# Fitting a nanobody to a bacterial acylphosphatase

How does a protein grip a surface that mixes charged side chains, small nonpolar patches and exposed backbone? This site on a bacterial acylphosphatase spans a helix, a loop and a strand, and any polar group buried there needs a partner to replace the water it loses.

The target sequence: MIMASICTMAWVYGSVQGVGFRYSTQREALQLGVTGYARNLDDGGVEVLVCGEAEQVEKLIAWLKAGGPRSARVDRVLTEPHQPTRSWDKFAILY

The starting nanobody: QVQLQESGGGLVQPGGSLRLSCAASGFTSDNYIDSWVRQAPGEGREWVSSINWDGSRKYYADSVKGRFTIARDNVKNTLYLLMDSLKSDDTAVYYCARYDELTGELSWGQGTQVTVSS

Numbering runs sequentially along each chain, not by an antibody scheme. All structures and outcomes here are computed predictions, with no affinity measurements behind them. Each mutant carries substitutions in the binder and is compared with the parent sequence, the best design so far, which only an improvement replaces.

## 1. Position 105

Binder E105, in CDR3, rests against target R76. What follows from E to Y at position 105?

The substitution is expected to enhance affinity and is carried forward. Y105 still lies against R76, while binder Y60 and T103 gain backbone hydrogen bonds to target K59 and R76, respectively. A ring may offer arginine a broader packing surface.

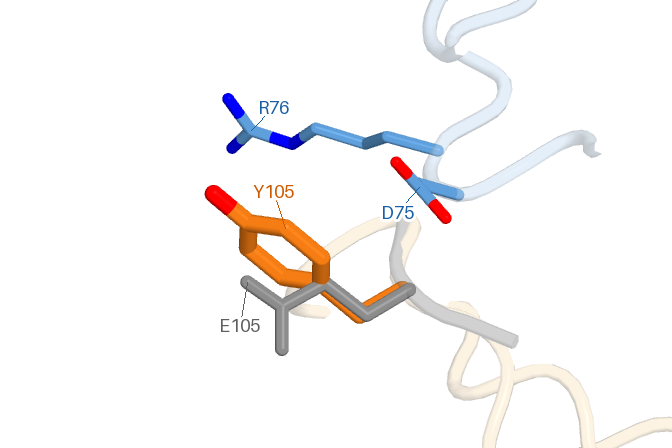
E to Y at position 105 beside target D75 and R76, with the old side chain gray, the new one orange and target residues blue. Dashes in these pictures mark polar contacts in a single prediction; the text counts only contacts that most of the models share.

## 2. Position 59

In CDR2, Y59 touches target E58, K59 and A62 and hydrogen-bonds to E58. What does Y to W at position 59 do?

This mutant is expected to be a stronger binder and becomes the parent sequence. W59 touches the same helix residues without the hydrogen bond, so its larger ring may compensate through packing.

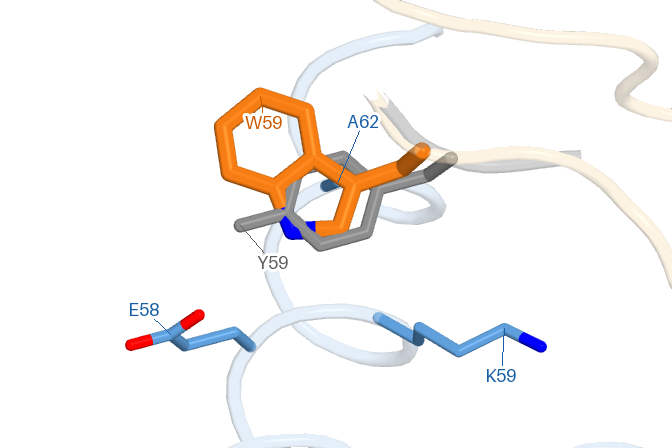
Y to W at position 59, with target E58, K59 and A62.

## 3. Position 105

Binder Y105 lies against target R76. How does Y to D at position 105 fare?

It is expected to reduce affinity sharply. D105 forms a salt bridge with R76, and binder L106 shifts from target A66 to V74. The charge pair apparently cannot replace the ring's packing.

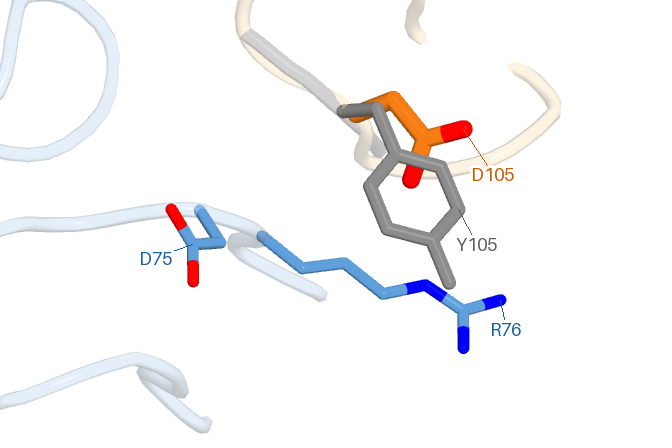
Y to D at position 105, with target D75 and R76.

## 4. Position 103

T103 in CDR3 has a backbone hydrogen bond to target R76. What comes of T to R at position 103?

By the model, binding becomes much less likely. That bond survives, but binder G104 loses its bond to target V77, and binder L106 leaves target A66. A positive charge near R76 may unsettle the loop.

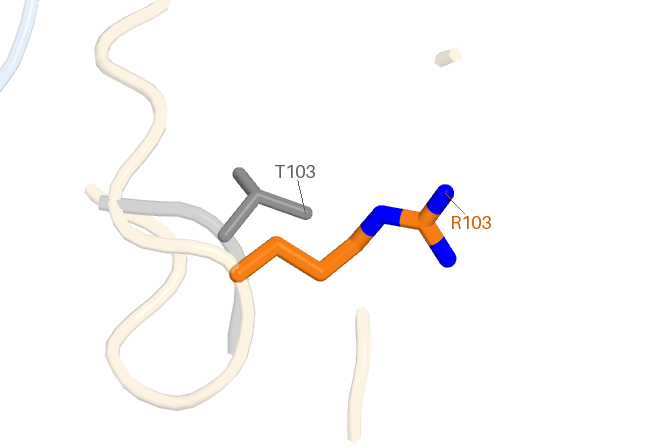
T to R at position 103, with no target residue close enough to draw.

## 5. Positions 99 and 105

Y99 in CDR3 touches target K65 and V77 and hydrogen-bonds to the V77 backbone, while binder Y105 meets target R76. What if Y to K at position 99 accompanies Y to F at position 105?

A far weaker binder is expected, and no reliable pose emerges. Repulsion between the new lysine and target K65 is plausible, but the two effects cannot be separated.

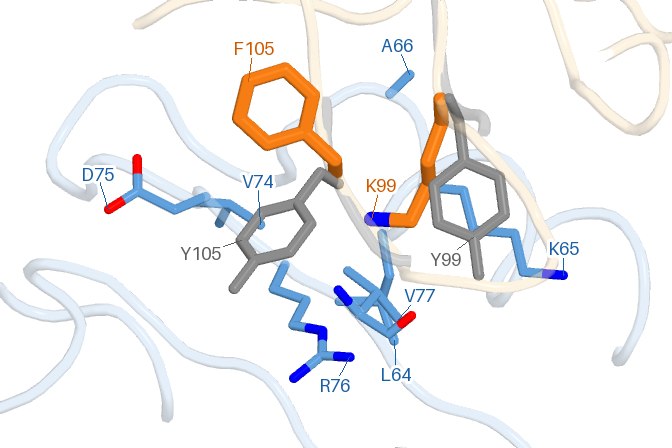
Y to K at position 99 and Y to F at position 105, laid onto the earlier pose near target K65, R76 and V77.

## 6. Position 101

E101 in CDR3 forms a salt bridge with target K65. What is the effect of E to W at position 101?

The substitution is expected to reduce affinity greatly. The bound arrangement is uncertain, but tryptophan cannot supply the negative charge, which is a likely cause.

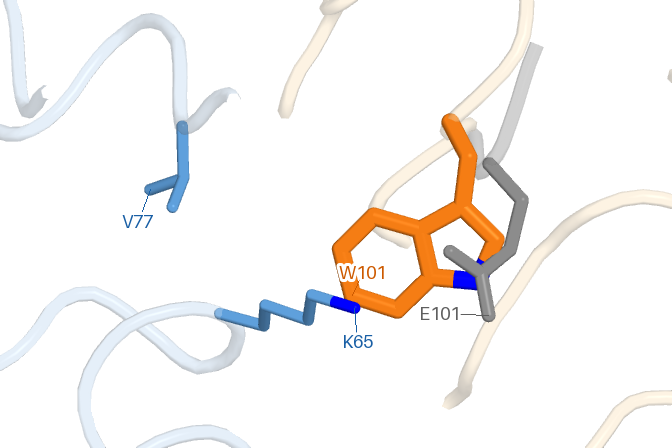
E to W at position 101, laid onto the earlier pose near target K65 and V77.

## 7. Positions 50 and 104

S50 in CDR2 grazes target A62 and A66, and G104 in CDR3 pairs its backbone with that of target V77. How do S to Y at position 50 and G to P at position 104 fare together?

The mutant is far less likely to bind, by the model, and cannot be placed with confidence. Proline lacks a backbone NH and tyrosine may crowd the helix, so either could be responsible.

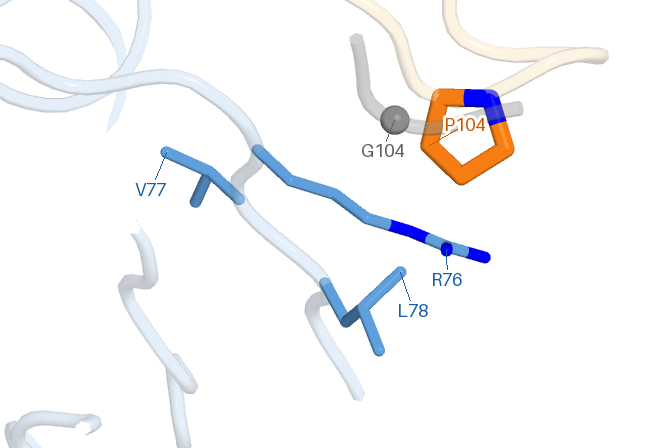
G to P at position 104, with target R76, V77 and L78.

## 8. Position 104

Binder G104 meets target V77 backbone to backbone. What about G to Y at position 104?

This is expected to be a much weaker binder. Y104 keeps the bond and reaches target L78, but binder T103 loses its bond to target R76. The loop may need a shape that glycine adopts most easily.

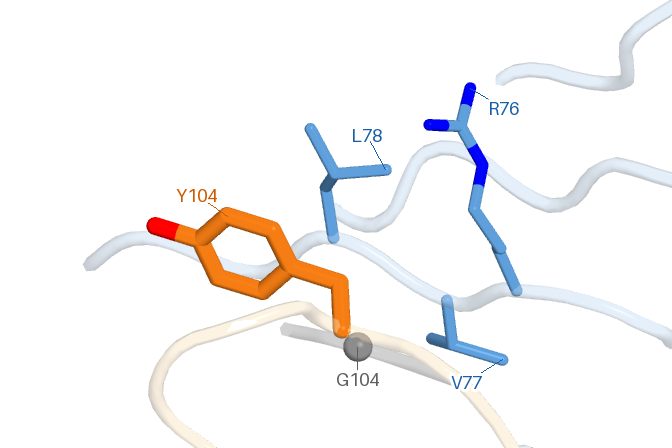
G to Y at position 104, with target R76, V77 and L78.

## 9. Position 99

Binder Y99 lies against target K65 and V77, hydrogen-bonding to the latter's backbone. What does Y to F at position 99 change?

Removing the hydroxyl is expected to reduce affinity markedly. F99 keeps the packing but loses the hydrogen bond, which suggests that a polar link to target backbone matters here.

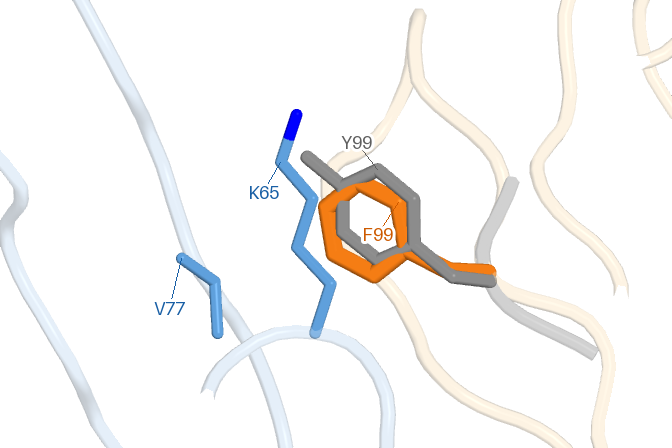
Y to F at position 99, with target K65 and V77.

## 10. Position 101

Binder E101 pairs its charge with target K65. How does E to Y at position 101 compare?

The model makes binding far less likely and gives no dependable pose. As with tryptophan, the missing carboxylate is the probable reason.

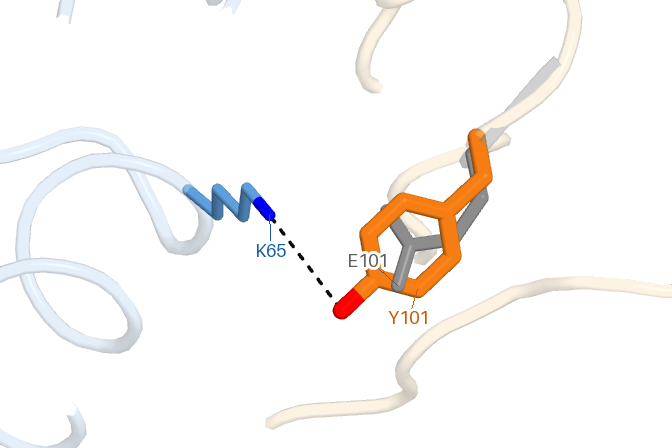
E to Y at position 101, with target K65.

## 11. Position 104

Binder G104 hydrogen-bonds to the backbone of target V77. What results from G to E at position 104?

A much weaker binder is expected. E104 retains the bond, touches target L78 and forms a salt bridge with target R76, while binder L106 loses target A66. The added contacts may come at the price of loop strain.

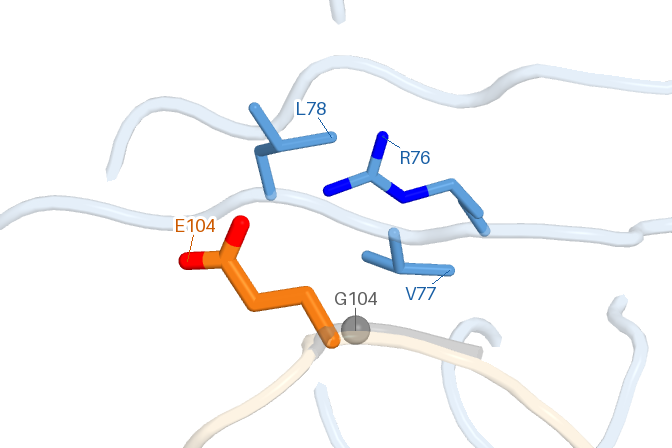
G to E at position 104, with target R76, V77 and L78.

## 12. Positions 33 and 104

I33 in CDR1 only brushes target K65, and binder G104 bonds to target V77. What happens with I to D at position 33 and G to F at position 104?

Together they are expected to reduce affinity severely. D33 gains a salt bridge to target K65, and F104 keeps its backbone bond and reaches target L78. However, binder W47, W59 and T103 lose their respective links to target A66, K59 and R76. Replacing glycine may again be the cause, though D33's share is unknown.

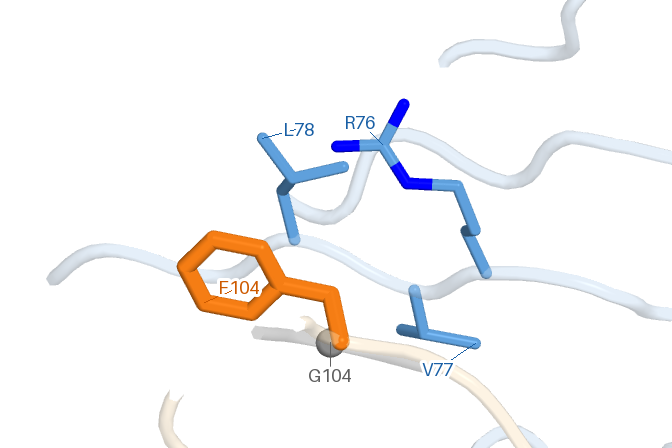
G to F at position 104, with target R76, V77 and L78.

## 13. Positions 57 and 104

R57 in CDR2 forms a salt bridge with target E58, while binder G104 pairs with target V77. What do R to Y at position 57 and G to Q at position 104 produce?

By the model, this mutant is much less likely to bind, and its pose is unresolved. Losing the charge, the glycine or both could explain it.

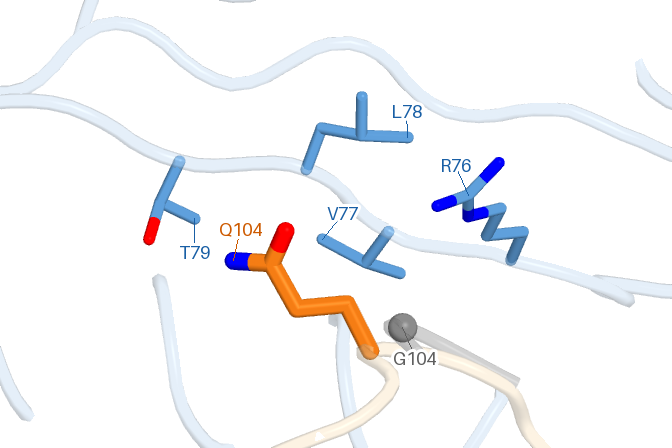
G to Q at position 104, with target R76, V77, L78 and T79.

## 14. Positions 99 and 105

Binder Y99 contacts target K65 and V77, and binder Y105 contacts target R76. What follows from Y to T at position 99 with Y to W at position 105?

The pair is expected to enhance affinity, and both enter the parent sequence. T99 touches target K65 and hydrogen-bonds to its backbone instead of that of V77. W105 covers target D75 and R76, while binder L106 moves from target A66 onto V74, D75 and R76. Closer packing along the strand may explain the gain, but neither substitution can be credited alone.

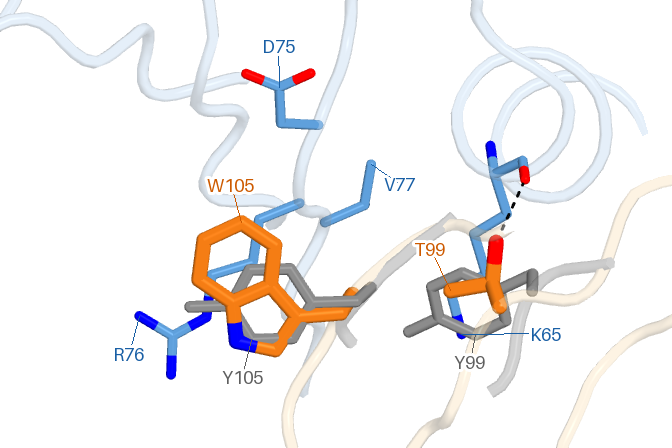
Y to T at position 99 and Y to W at position 105, with target K65, D75, R76 and V77.

## 15. Positions 105 and 106

Binder W105 covers target D75 and R76, and its neighbor L106 lies along target V74 to R76, pairing backbones with D75. How do W to Y at position 105 and L to H at position 106 fare?

The mutant is expected to be a far weaker binder and has no trustworthy pose. Since tyrosine served at 105 earlier, suspicion falls on the more polar histidine, though it is not tested alone.

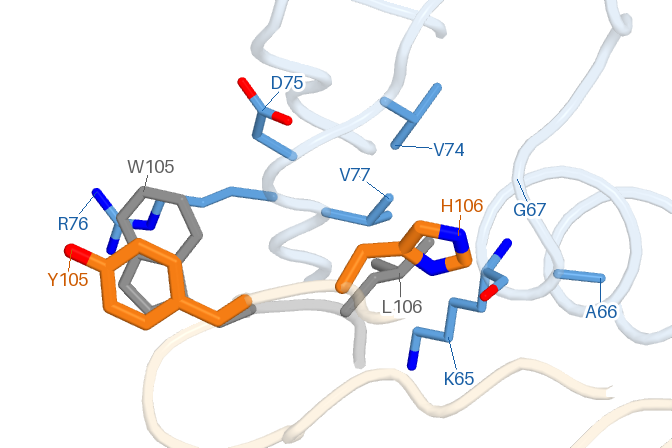
W to Y at position 105 and L to H at position 106, with target residues including V74, D75 and R76.

## 16. Position 50

Binder S50 makes only slight contact with target A62 and A66. What does S to D at position 50 do?

It is expected to reduce affinity greatly, and the complex cannot be modelled reliably. A carboxylate beside two alanines would probably lose water without gaining a partner.

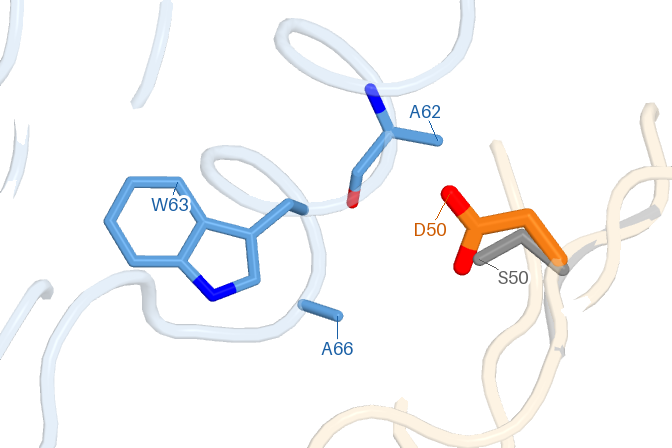
S to D at position 50, laid onto the earlier pose near target A62, W63 and A66.

## 17. Position 59

Binder W59 rests on target E58, K59 and A62. What comes of reverting W to Y at position 59?

Predicted affinity is essentially unchanged, so W59 stays. Y59 keeps the packing and regains the hydrogen bond to target E58, and binder I33 now touches target A62. Tryptophan's earlier advantage may depend on the surrounding sequence, though the contacts do not show why.

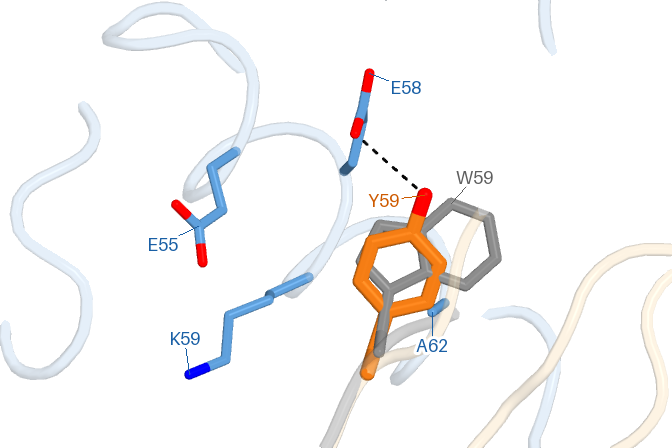
W to Y at position 59, with target E55, E58, K59 and A62.

## 18. Position 105

Binder W105 spans target D75 and R76. What is the effect of W to R at position 105?

The mutant is expected to be a weaker binder. R105 scarcely reaches either residue, and binder L106 loses contact with R76. A flexible, charged chain seems a poor replacement for the ring.

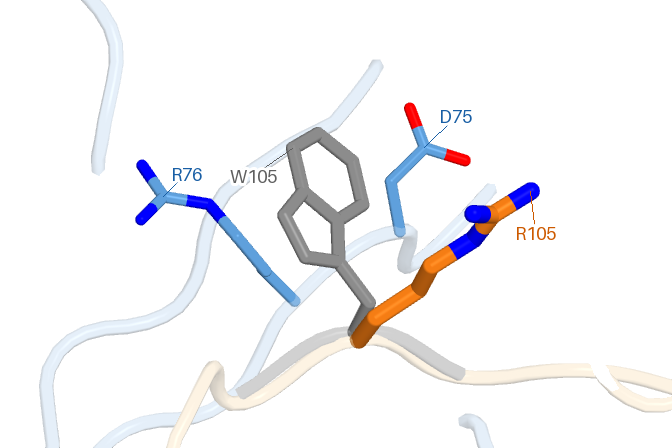
W to R at position 105, with target D75 and R76.

## 19. Positions 57 and 105

Binder R57 pairs with target E58, and binder W105 sits on target D75 and R76. What about R to K at position 57 with W to K at position 105?

Binding is less likely, by the model. K57 touches E58 and preserves the salt bridge, whereas K105 hardly meets the strand and binder L106 again loses R76. The resemblance to the previous mutant points to position 105 without proving it.

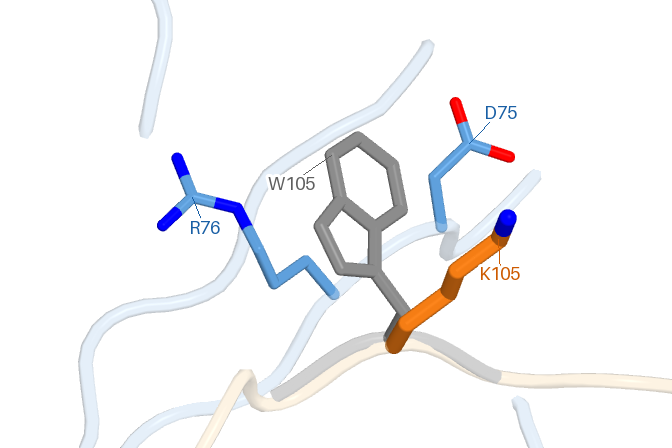
W to K at position 105, with target D75 and R76.

## What this target wants

Mutant 14 is the best design and is expected to be a far stronger binder than the start. It carries Y to W at position 59, Y to T at position 99 and E to W at position 105.

Its sequence: QVQLQESGGGLVQPGGSLRLSCAASGFTSDNYIDSWVRQAPGEGREWVSSINWDGSRKWYADSVKGRFTIARDNVKNTLYLLMDSLKSDDTAVYYCARTDELTGWLSWGQGTQVTVSS

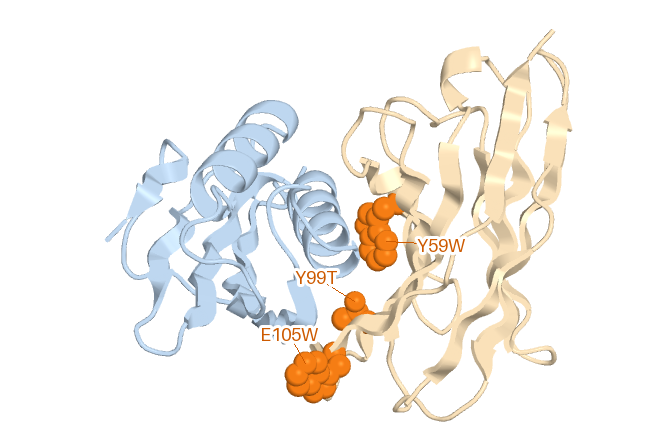
The final complex, with the target pale blue, the binder pale orange and side chains that differ from the start as orange spheres.

Along the target strand, the predictions favor backbone pairing by binder G104 and L106, with leucine's nonpolar packing and a large aromatic at 105 over target D75 and R76. At the helix, they favor a carboxylate at binder position 101 for target K65, a hydroxyl at 99 that reaches target backbone, W or Y at 59, and probably a positive charge at 57 for target E58.

Untested framework residues complete the modelled interface. Binder V37, W47 and W108 gather around target A66, binder R45 hydrogen-bonds to the target loop's backbone, and binder D62 pairs with target K59.

The predictions argue against replacing binder G104, placing a charge at 105, putting arginine at 103, or exchanging the small, neutral S50 for an acid. A new salt bridge is not favored when it costs aromatic packing or the loop's glycine.